A phenylalanine on a β-strand, near a helical stretch and a loop arginine, is the landmark of this site on a NIPSNAP domain-containing protein from Candidatus Thorarchaeota. The binder is a nanobody. All structures and binding effects here are computer predictions, not measurements.

Target sequence: MTIVMLYHTTVKPDAAEIMDEIRNGFKVLYKKYGINVLGHWKSVEQPNESYYMVQYTSEDDYQQKTQALHDDEQYLRFTSQLNEIRTDFKSTKLTPK

Starting nanobody: EVQLLESGGGEVQPGGSLRLSCAASGFIFRLYAFSWYRQAPGKQREWVSTIGPGGSTLYAESVKGRFTISRDNAKNTLYLQMSSLRAEDTAVYYCATSLDPFAFGRSEENWHYWGQGTLVTVKP

The two are predicted to dock like this:
Amino acid sequence: MTIVMLYHTTVKPDAAEIMDEIRNGFKVLYKKYGINVLGHWKSVEQPNESYYMVQYTSEDDYQQKTQALHDDEQYLRFTSQLNEIRTDFKSTKLTPK
Amino acid sequence: EVQLLESGGGEVQPGGSLRLSCAASGFIFRLYAFSWYRQAPGKQREWVSTIGPGGSTLYAESVKGRFTISRDNAKNTLYLQMSSLRAEDTAVYYCATSLDPFAFGRSEENWHYWGQGTLVTVKP
Repeated sequence: MTIVMLYHTTVKPDAAEIMDEIRNGFKVLYKKYGINVLGHWKSVEQPNESYYMVQYTSEDDYQQKTQALHDDEQYLRFTSQLNEIRTDFKSTKLTPK
Repeated sequence: EVQLLESGGGEVQPGGSLRLSCAASGFIFRLYAFSWYRQAPGKQREWVSTIGPGGSTLYAESVKGRFTISRDNAKNTLYLQMSSLRAEDTAVYYCATSLDPFAFGRSEENWHYWGQGTLVTVKP
């Protein structure tokens, strides 16, 4: 069963540009591990909020690739950088209807 | 099996201090964020503080300046140092985590593993 992860990130008001740079880094990592990026959106009214969707082919695919990301030094570095500017984060696991 | 065990609760006078601990096992501690929550009798569980794997911290406004979250990755232990305690800090305190290394922040739905809680009582 296909799995989609929706990530909703809020950053400090003056960090929107830094968030975009970090997200570009994650895009490279998702390509490296064969994770399909469905899209990246900013809130029109709240520019420090963004939404990011990625797709996995199954629950097993999600678990396997998530473990590979845990072991990637660049993933850990980008996540650490994002945590310095994040004020909130929410993830939602979705399946097709 | 993921396990979280809180300790360090007890009774304290107003203005006093306590340090809570959360011993973690069953996963690679250093990769994940942790949060403290608390629940007073008759109230909804509320977020207290979050610490990321790199040490970045967030605090609820009600505890900012009085509470300090920290972690010891060598001991797989999360801490909450509480000072200047008030009667409204009386609650059962819970630690929480997720096995998603991207999880962070204050939203309760991010956390999938919870401890059993430790009671903190600040005498009136």

Residues are numbered sequentially along each chain, not by an antibody scheme. Each mutant makes one change to the parent sequence, meaning the best design so far, and is compared with it.

## Glutamine at 101

What does P101Q do in the nanobody's CDR3 loop? The predicted effect is negative. Proline rests against the target's H70 and Y75, while the glutamine mutant cannot be placed reliably. Losing the ring may cost both packing and loop stiffness.

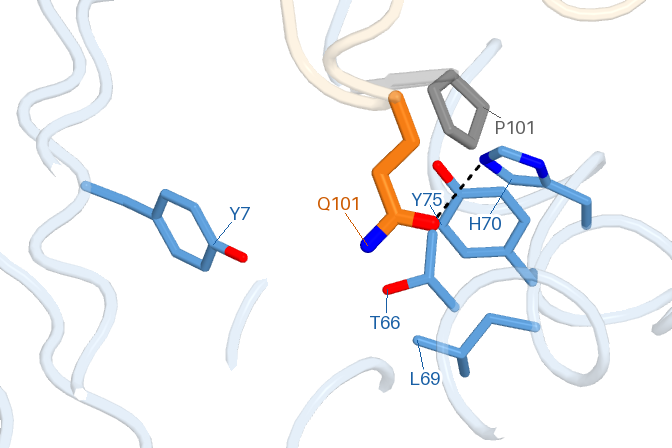
P101Q, with the old side chain in gray, the new one in orange, and target residues including H70 and Y75 in blue. Here and below, any dashes link polar atoms that lie close in one sampled model; the text goes by what most predictions agree on, which may be fewer bonds.

## Histidine at 109

How does E109H fare, further along CDR3? This mutant is expected to be a weaker binder. Glutamate forms a salt bridge with the target's K90, which a mostly neutral histidine is unlikely to replace. No dependable binding geometry emerges.

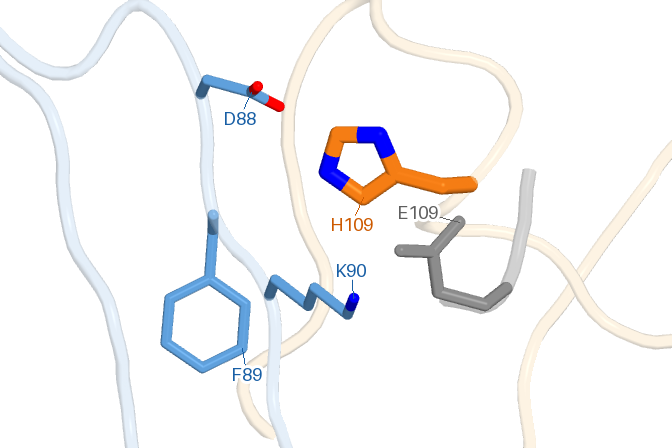
E109H beside target residues D88, F89 and K90.

## Lysine at 101

What about a positive charge, with P101K? The predicted effect is strongly positive, and this mutant becomes the parent sequence. Where proline lay against the target's H70 and Y75, lysine lies along H70 and L76, hydrogen-bonds to the H70 backbone and forms a salt bridge with D71.

Elsewhere, the binder's F102 gains packing against target T79 and R86, while the binder's L31 leaves target L76 and its Y32 loses a hydrogen bond to target H70. Lysine probably suits this helical patch because its hydrocarbon stem can pack while its charged tip reaches polar partners.

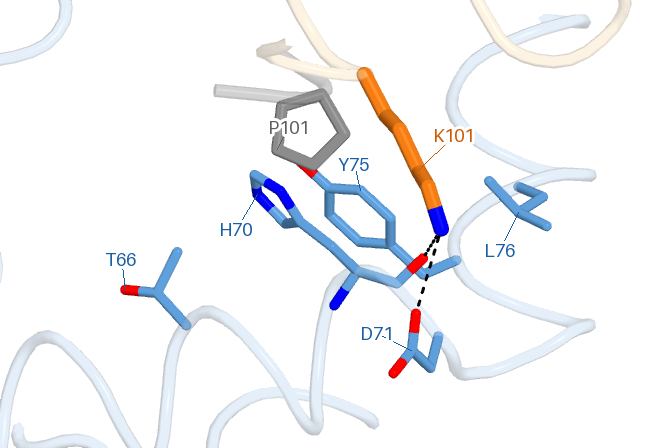
P101K with target residues H70, D71, Y75 and L76.

## Valine at 103

What happens when A103V adds a branched side chain to CDR3? The change is predicted to be very harmful. Alanine only grazes the target's R86, and the valine mutant has no trustworthy placement. So light a contact does not explain so large a loss.

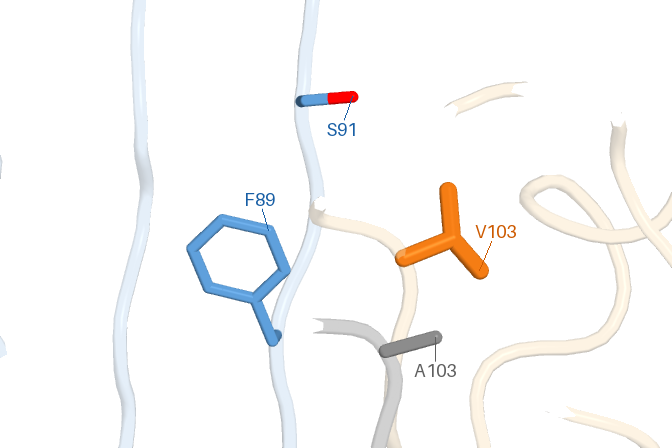
A103V near target residues F89 and S91.

## Valine at 105

And the same side chain two positions on, G105V? A much weaker binder is expected. Glycine just brushes the target's T87 and D88, and with valine the modelled complex becomes uncertain. The loop may need glycine's small size or backbone freedom beside this strand.

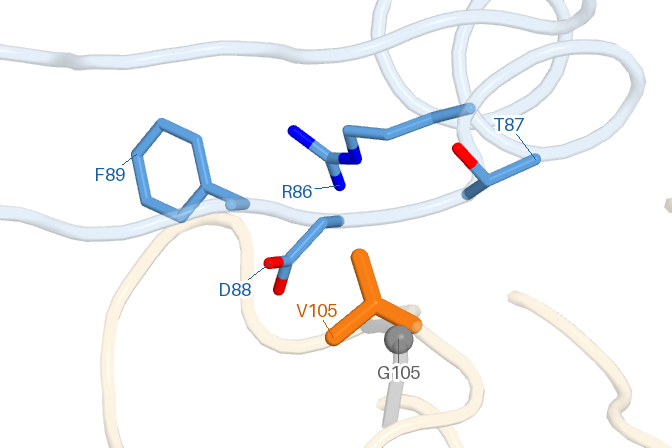
G105V alongside target residues R86 to F89.

## Leucine at 102

How does F102L, from aromatic to aliphatic, affect CDR3? It is predicted to be harmful. Phenylalanine nestles among the target's F26, Y75, T79, L82, R86 and F89. Of these, leucine packs only against Y75 and F89, though it adds target Y7 and keeps the backbone hydrogen bond to R86. The binder's K101 also loses its salt bridge to target D71, so the cost may arise partly next door.

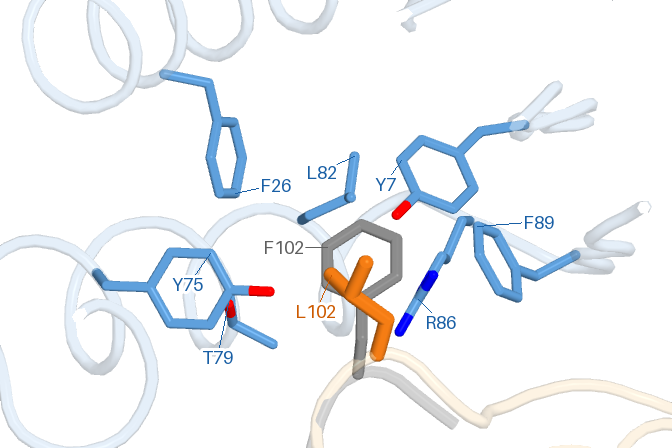
F102L among target residues Y7, F26, Y75, T79, L82, R86 and F89.

## Glutamine at 104

What does F104Q do at CDR3's other phenylalanine? Its predicted effect is strongly negative. The ring lies against the target's N83 and R86, and the mutant finds no convincing fit. A flat aromatic face may cover those polar side chains in a way a flexible amide cannot.

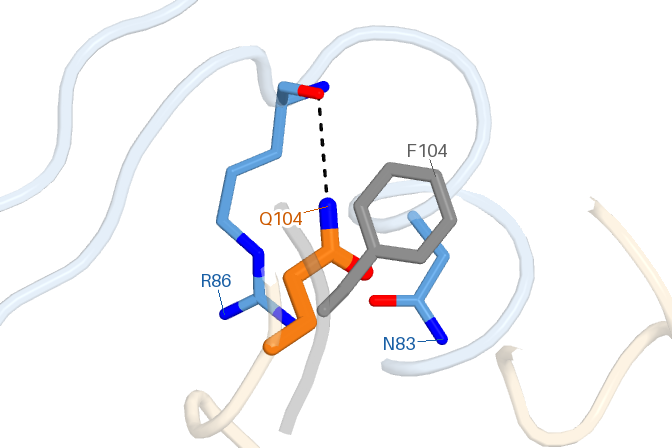
F104Q next to target residues N83 and R86.

## Proline at 104

How about a different kind of ring, F104P? This mutant is expected to bind much more weakly. The phenyl group that meets the target's N83 and R86 is gone, and no reliable arrangement results. Proline offers less surface and may also bend the loop unfavorably.

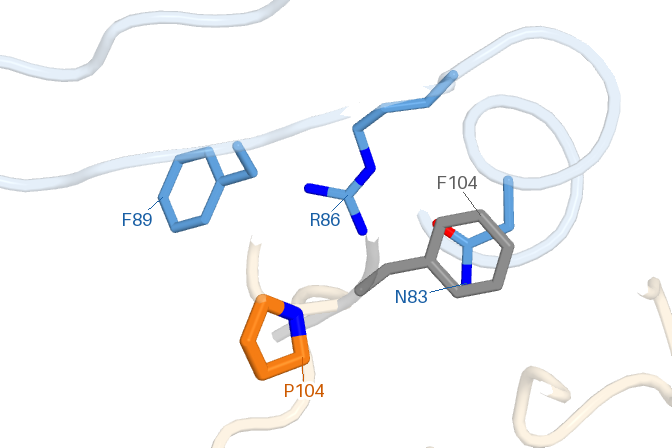
F104P laid onto the parent's pose, with target residues N83, R86 and F89.

## Arginine at 105

What comes of a long, charged side chain in G105R? The change is predicted to be very harmful. Glycine's light touch on the target's T87 and D88 gives way to an uncertain complex. As with valine, crowding or a strained backbone is a plausible cause.

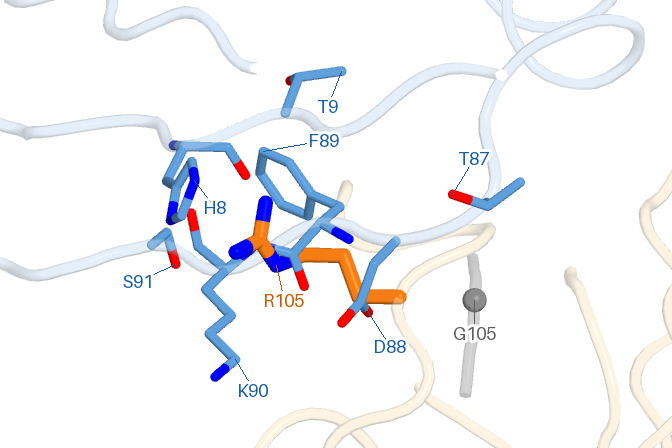
G105R laid onto the parent's pose, with target residues H8, T9 and T87 to S91.

## Arginine at 104

What if the arginine goes one position earlier, as F104R? The predicted effect is negative. Phenylalanine's packing against the target's N83 and R86 disappears, and arginine finds no lasting partner, perhaps because R86 repels it.

The nanobody shifts, bringing its V2 to target Q63 and its I28 to target Q67. In exchange, its CDR2 residues S56 and L58 let go of the target's N83, E84 and T87.

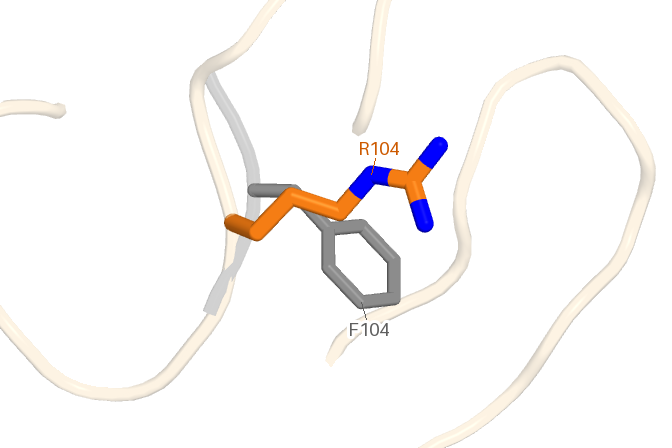
F104R with the old binder laid onto the new pose, and no target residue close enough to draw.

## Aspartate at 101

What does reversing a charge with K101D do? It is expected to give a weaker binder. Lysine's contacts with the target's H70, D71 and L76 are traded for packing against Y75 and a salt bridge with R86. The nanobody moves, gaining CDR1 contacts with target Q67 and H70 but losing CDR2's hold on N83, E84 and T87. The new salt bridge apparently does not repay those losses.

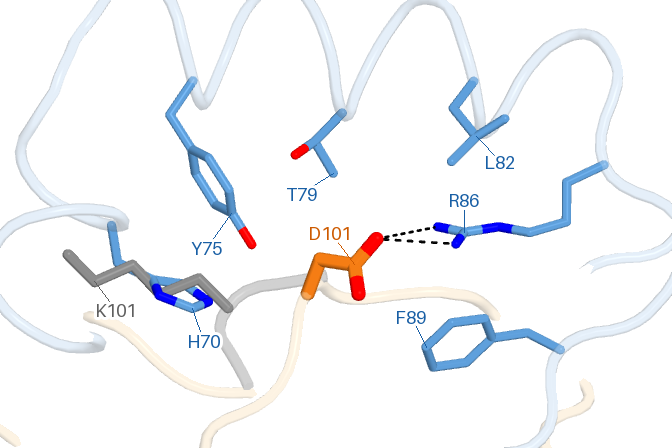
K101D with the old binder laid onto the new pose, near target residues including H70, Y75 and R86.

## Tyrosine at 101

How does an aromatic residue fare there, in K101Y? The predicted effect is strongly negative. Tyrosine cannot reproduce lysine's salt bridge with the target's D71, and the mutant's position is unresolved. Its rigid ring may also fit poorly beside target H70 and L76.

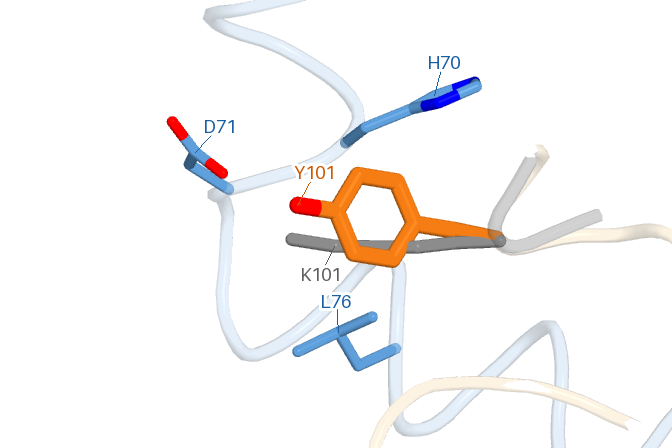
K101Y laid onto the parent's pose, with target residues H70, D71 and L76.

## Methionine at 56

Over in CDR2, what does S56M do? It is predicted to be highly harmful. Serine sits against the target's N83 and hydrogen-bonds to E84, whereas the mutant cannot be placed with confidence. Methionine lacks the hydroxyl and is probably too long for this polar spot.

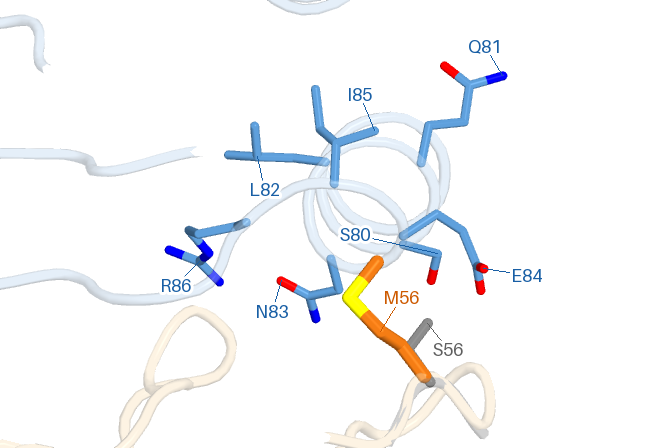
S56M laid onto the parent's pose, with target residues S80 to R86.

## Aspartate at 110

What follows when N110D turns a CDR3 amide into an acid? The mutant is expected to be a far weaker binder. Asparagine hydrogen-bonds to the backbone of the target's F89, and aspartate yields no credible complex. The shapes are similar, so the likely causes are the lost hydrogen-bond donor and a negative charge near target D88.

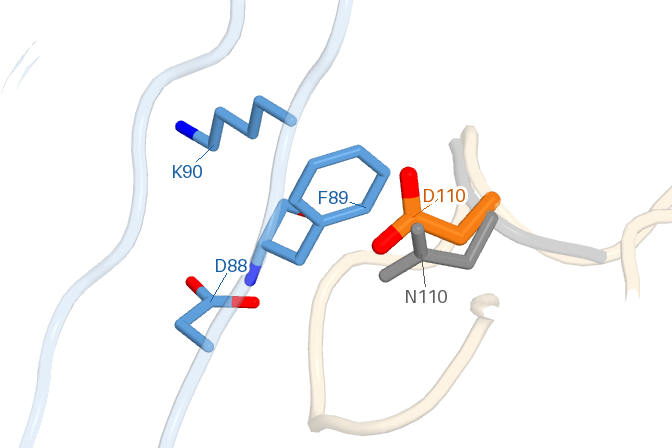
N110D laid onto the parent's pose, with target residues D88, F89 and K90.

## Aspartate at 104

And an acid in place of a ring, F104D? This change is predicted to be very harmful. Aspartate makes no persistent contact, even with the target's R86, which phenylalanine covered along with N83. The nanobody repositions, with its Y32, L99 and D100 meeting target H70, Q63 and S91 respectively, while CDR2 loses target N83, E84 and T87. Packing seems to matter more here than either charge.

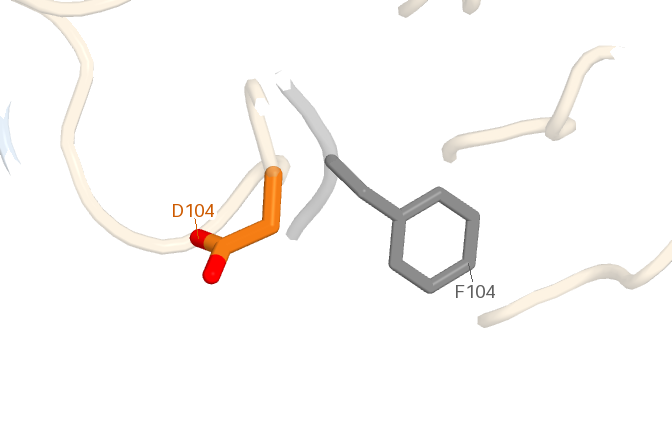
F104D with the old binder laid onto the new pose, and no target residue within drawing range.

## Phenylalanine at 53

What does P53F do in CDR2? The change is predicted to be helpful, and it joins K101 in the parent sequence. Proline scarcely reaches the target's N83, but phenylalanine settles against L76, T79 and S80. The gain probably comes from covering helix surface that proline could not reach.

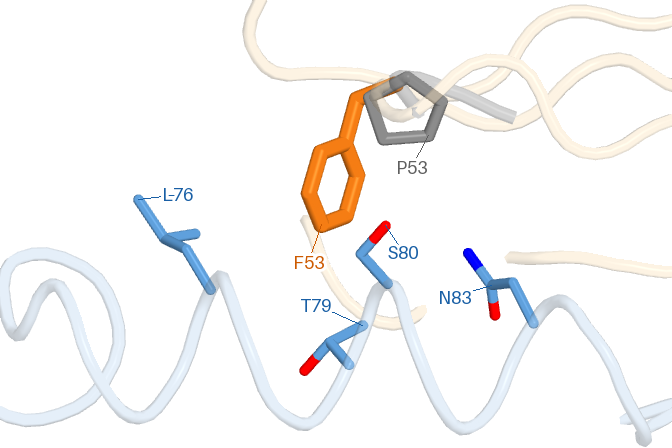
P53F with target residues L76, T79, S80 and N83.

## Alanine at 102

What happens when F102A trims a CDR3 ring to a methyl group? The mutant is expected to be a stronger binder and becomes the parent sequence. Alanine gives up packing against the target's F26, Y75, T79, L82 and R86, but keeps the F89 contact and the backbone hydrogen bond to R86.

The binder's F104 gains a backbone-to-backbone hydrogen bond with target F89. A very small residue may let the loop settle against the strand in a way leucine does not, although leucine was tried without the binder's F53.

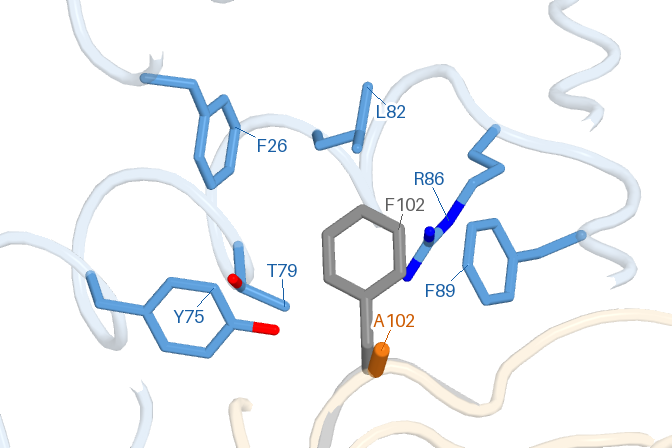
F102A among target residues F26, Y75, T79, L82, R86 and F89.

## Glutamine at 103

How does the neighboring change A103Q fare? It is predicted to be harmless but no real gain, so the parent sequence stays. Alanine now has no consistent target contact, and glutamine only skims the target's F89, apparently adding little.

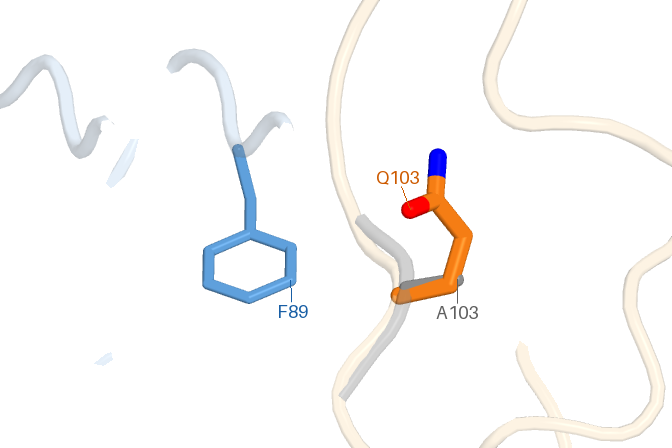
A103Q beside target residue F89.

## Aspartate at 54

What does G54D do in CDR2? The predicted effect is strongly negative. Glycine makes only faint contact with the target's S80, and the mutant has no dependable placement. That contact does not explain the loss, though the turn may need glycine's flexibility.

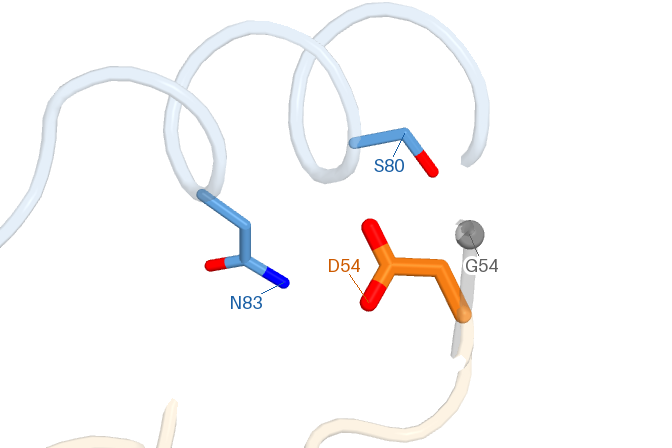
G54D near target residues S80 and N83.

## The design and its interface

The best design carries P53F/P101K/F102A. It is expected to be a much stronger binder than the starting nanobody, and its interface is predicted with moderate confidence.

Final sequence: EVQLLESGGGEVQPGGSLRLSCAASGFIFRLYAFSWYRQAPGKQREWVSTIGFGGSTLYAESVKGRFTISRDNAKNTLYLQMSSLRAEDTAVYYCATSLDKAAFGRSEENWHYWGQGTLVTVKP

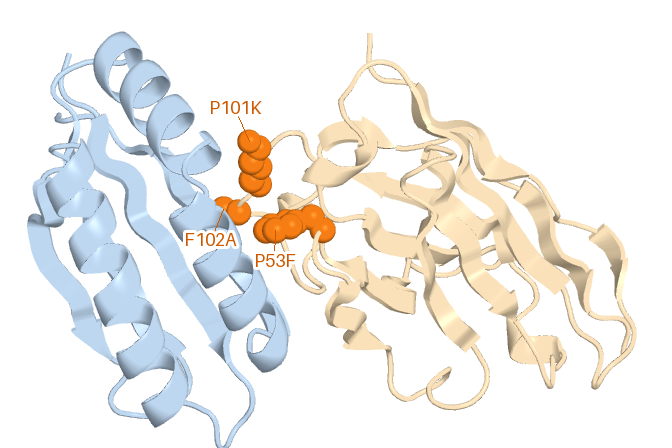
The whole final complex, with the target pale blue, the binder pale orange and the side chains of P53F/P101K/F102A as orange spheres.

On the target's helical surface, the predictions favor a long, positive side chain at binder position 101 to reach H70 and D71, an aromatic ring at binder 53 over L76, T79 and S80, and a small hydrogen-bonding residue at binder 56 beside E84.

Toward the target's strand, they favor alanine at binder 102 and phenylalanine at binder 104, whose ring covers N83 and R86 while its backbone pairs with F89. The binder's E109 supplies an acid for target K90, and its N110 an amide for target D88 and F89. The binder's L58 meets target T87, and its R106 and S107 bond to target D88, though these positions were not varied.

The predictions argue against replacing the binder's G54, G105 or F104, putting valine at 103 or methionine at 56, removing the acid at 109, or introducing one at 101 or 110. They also disfavor changes that win new contacts at the price of pulling CDR2 off the target.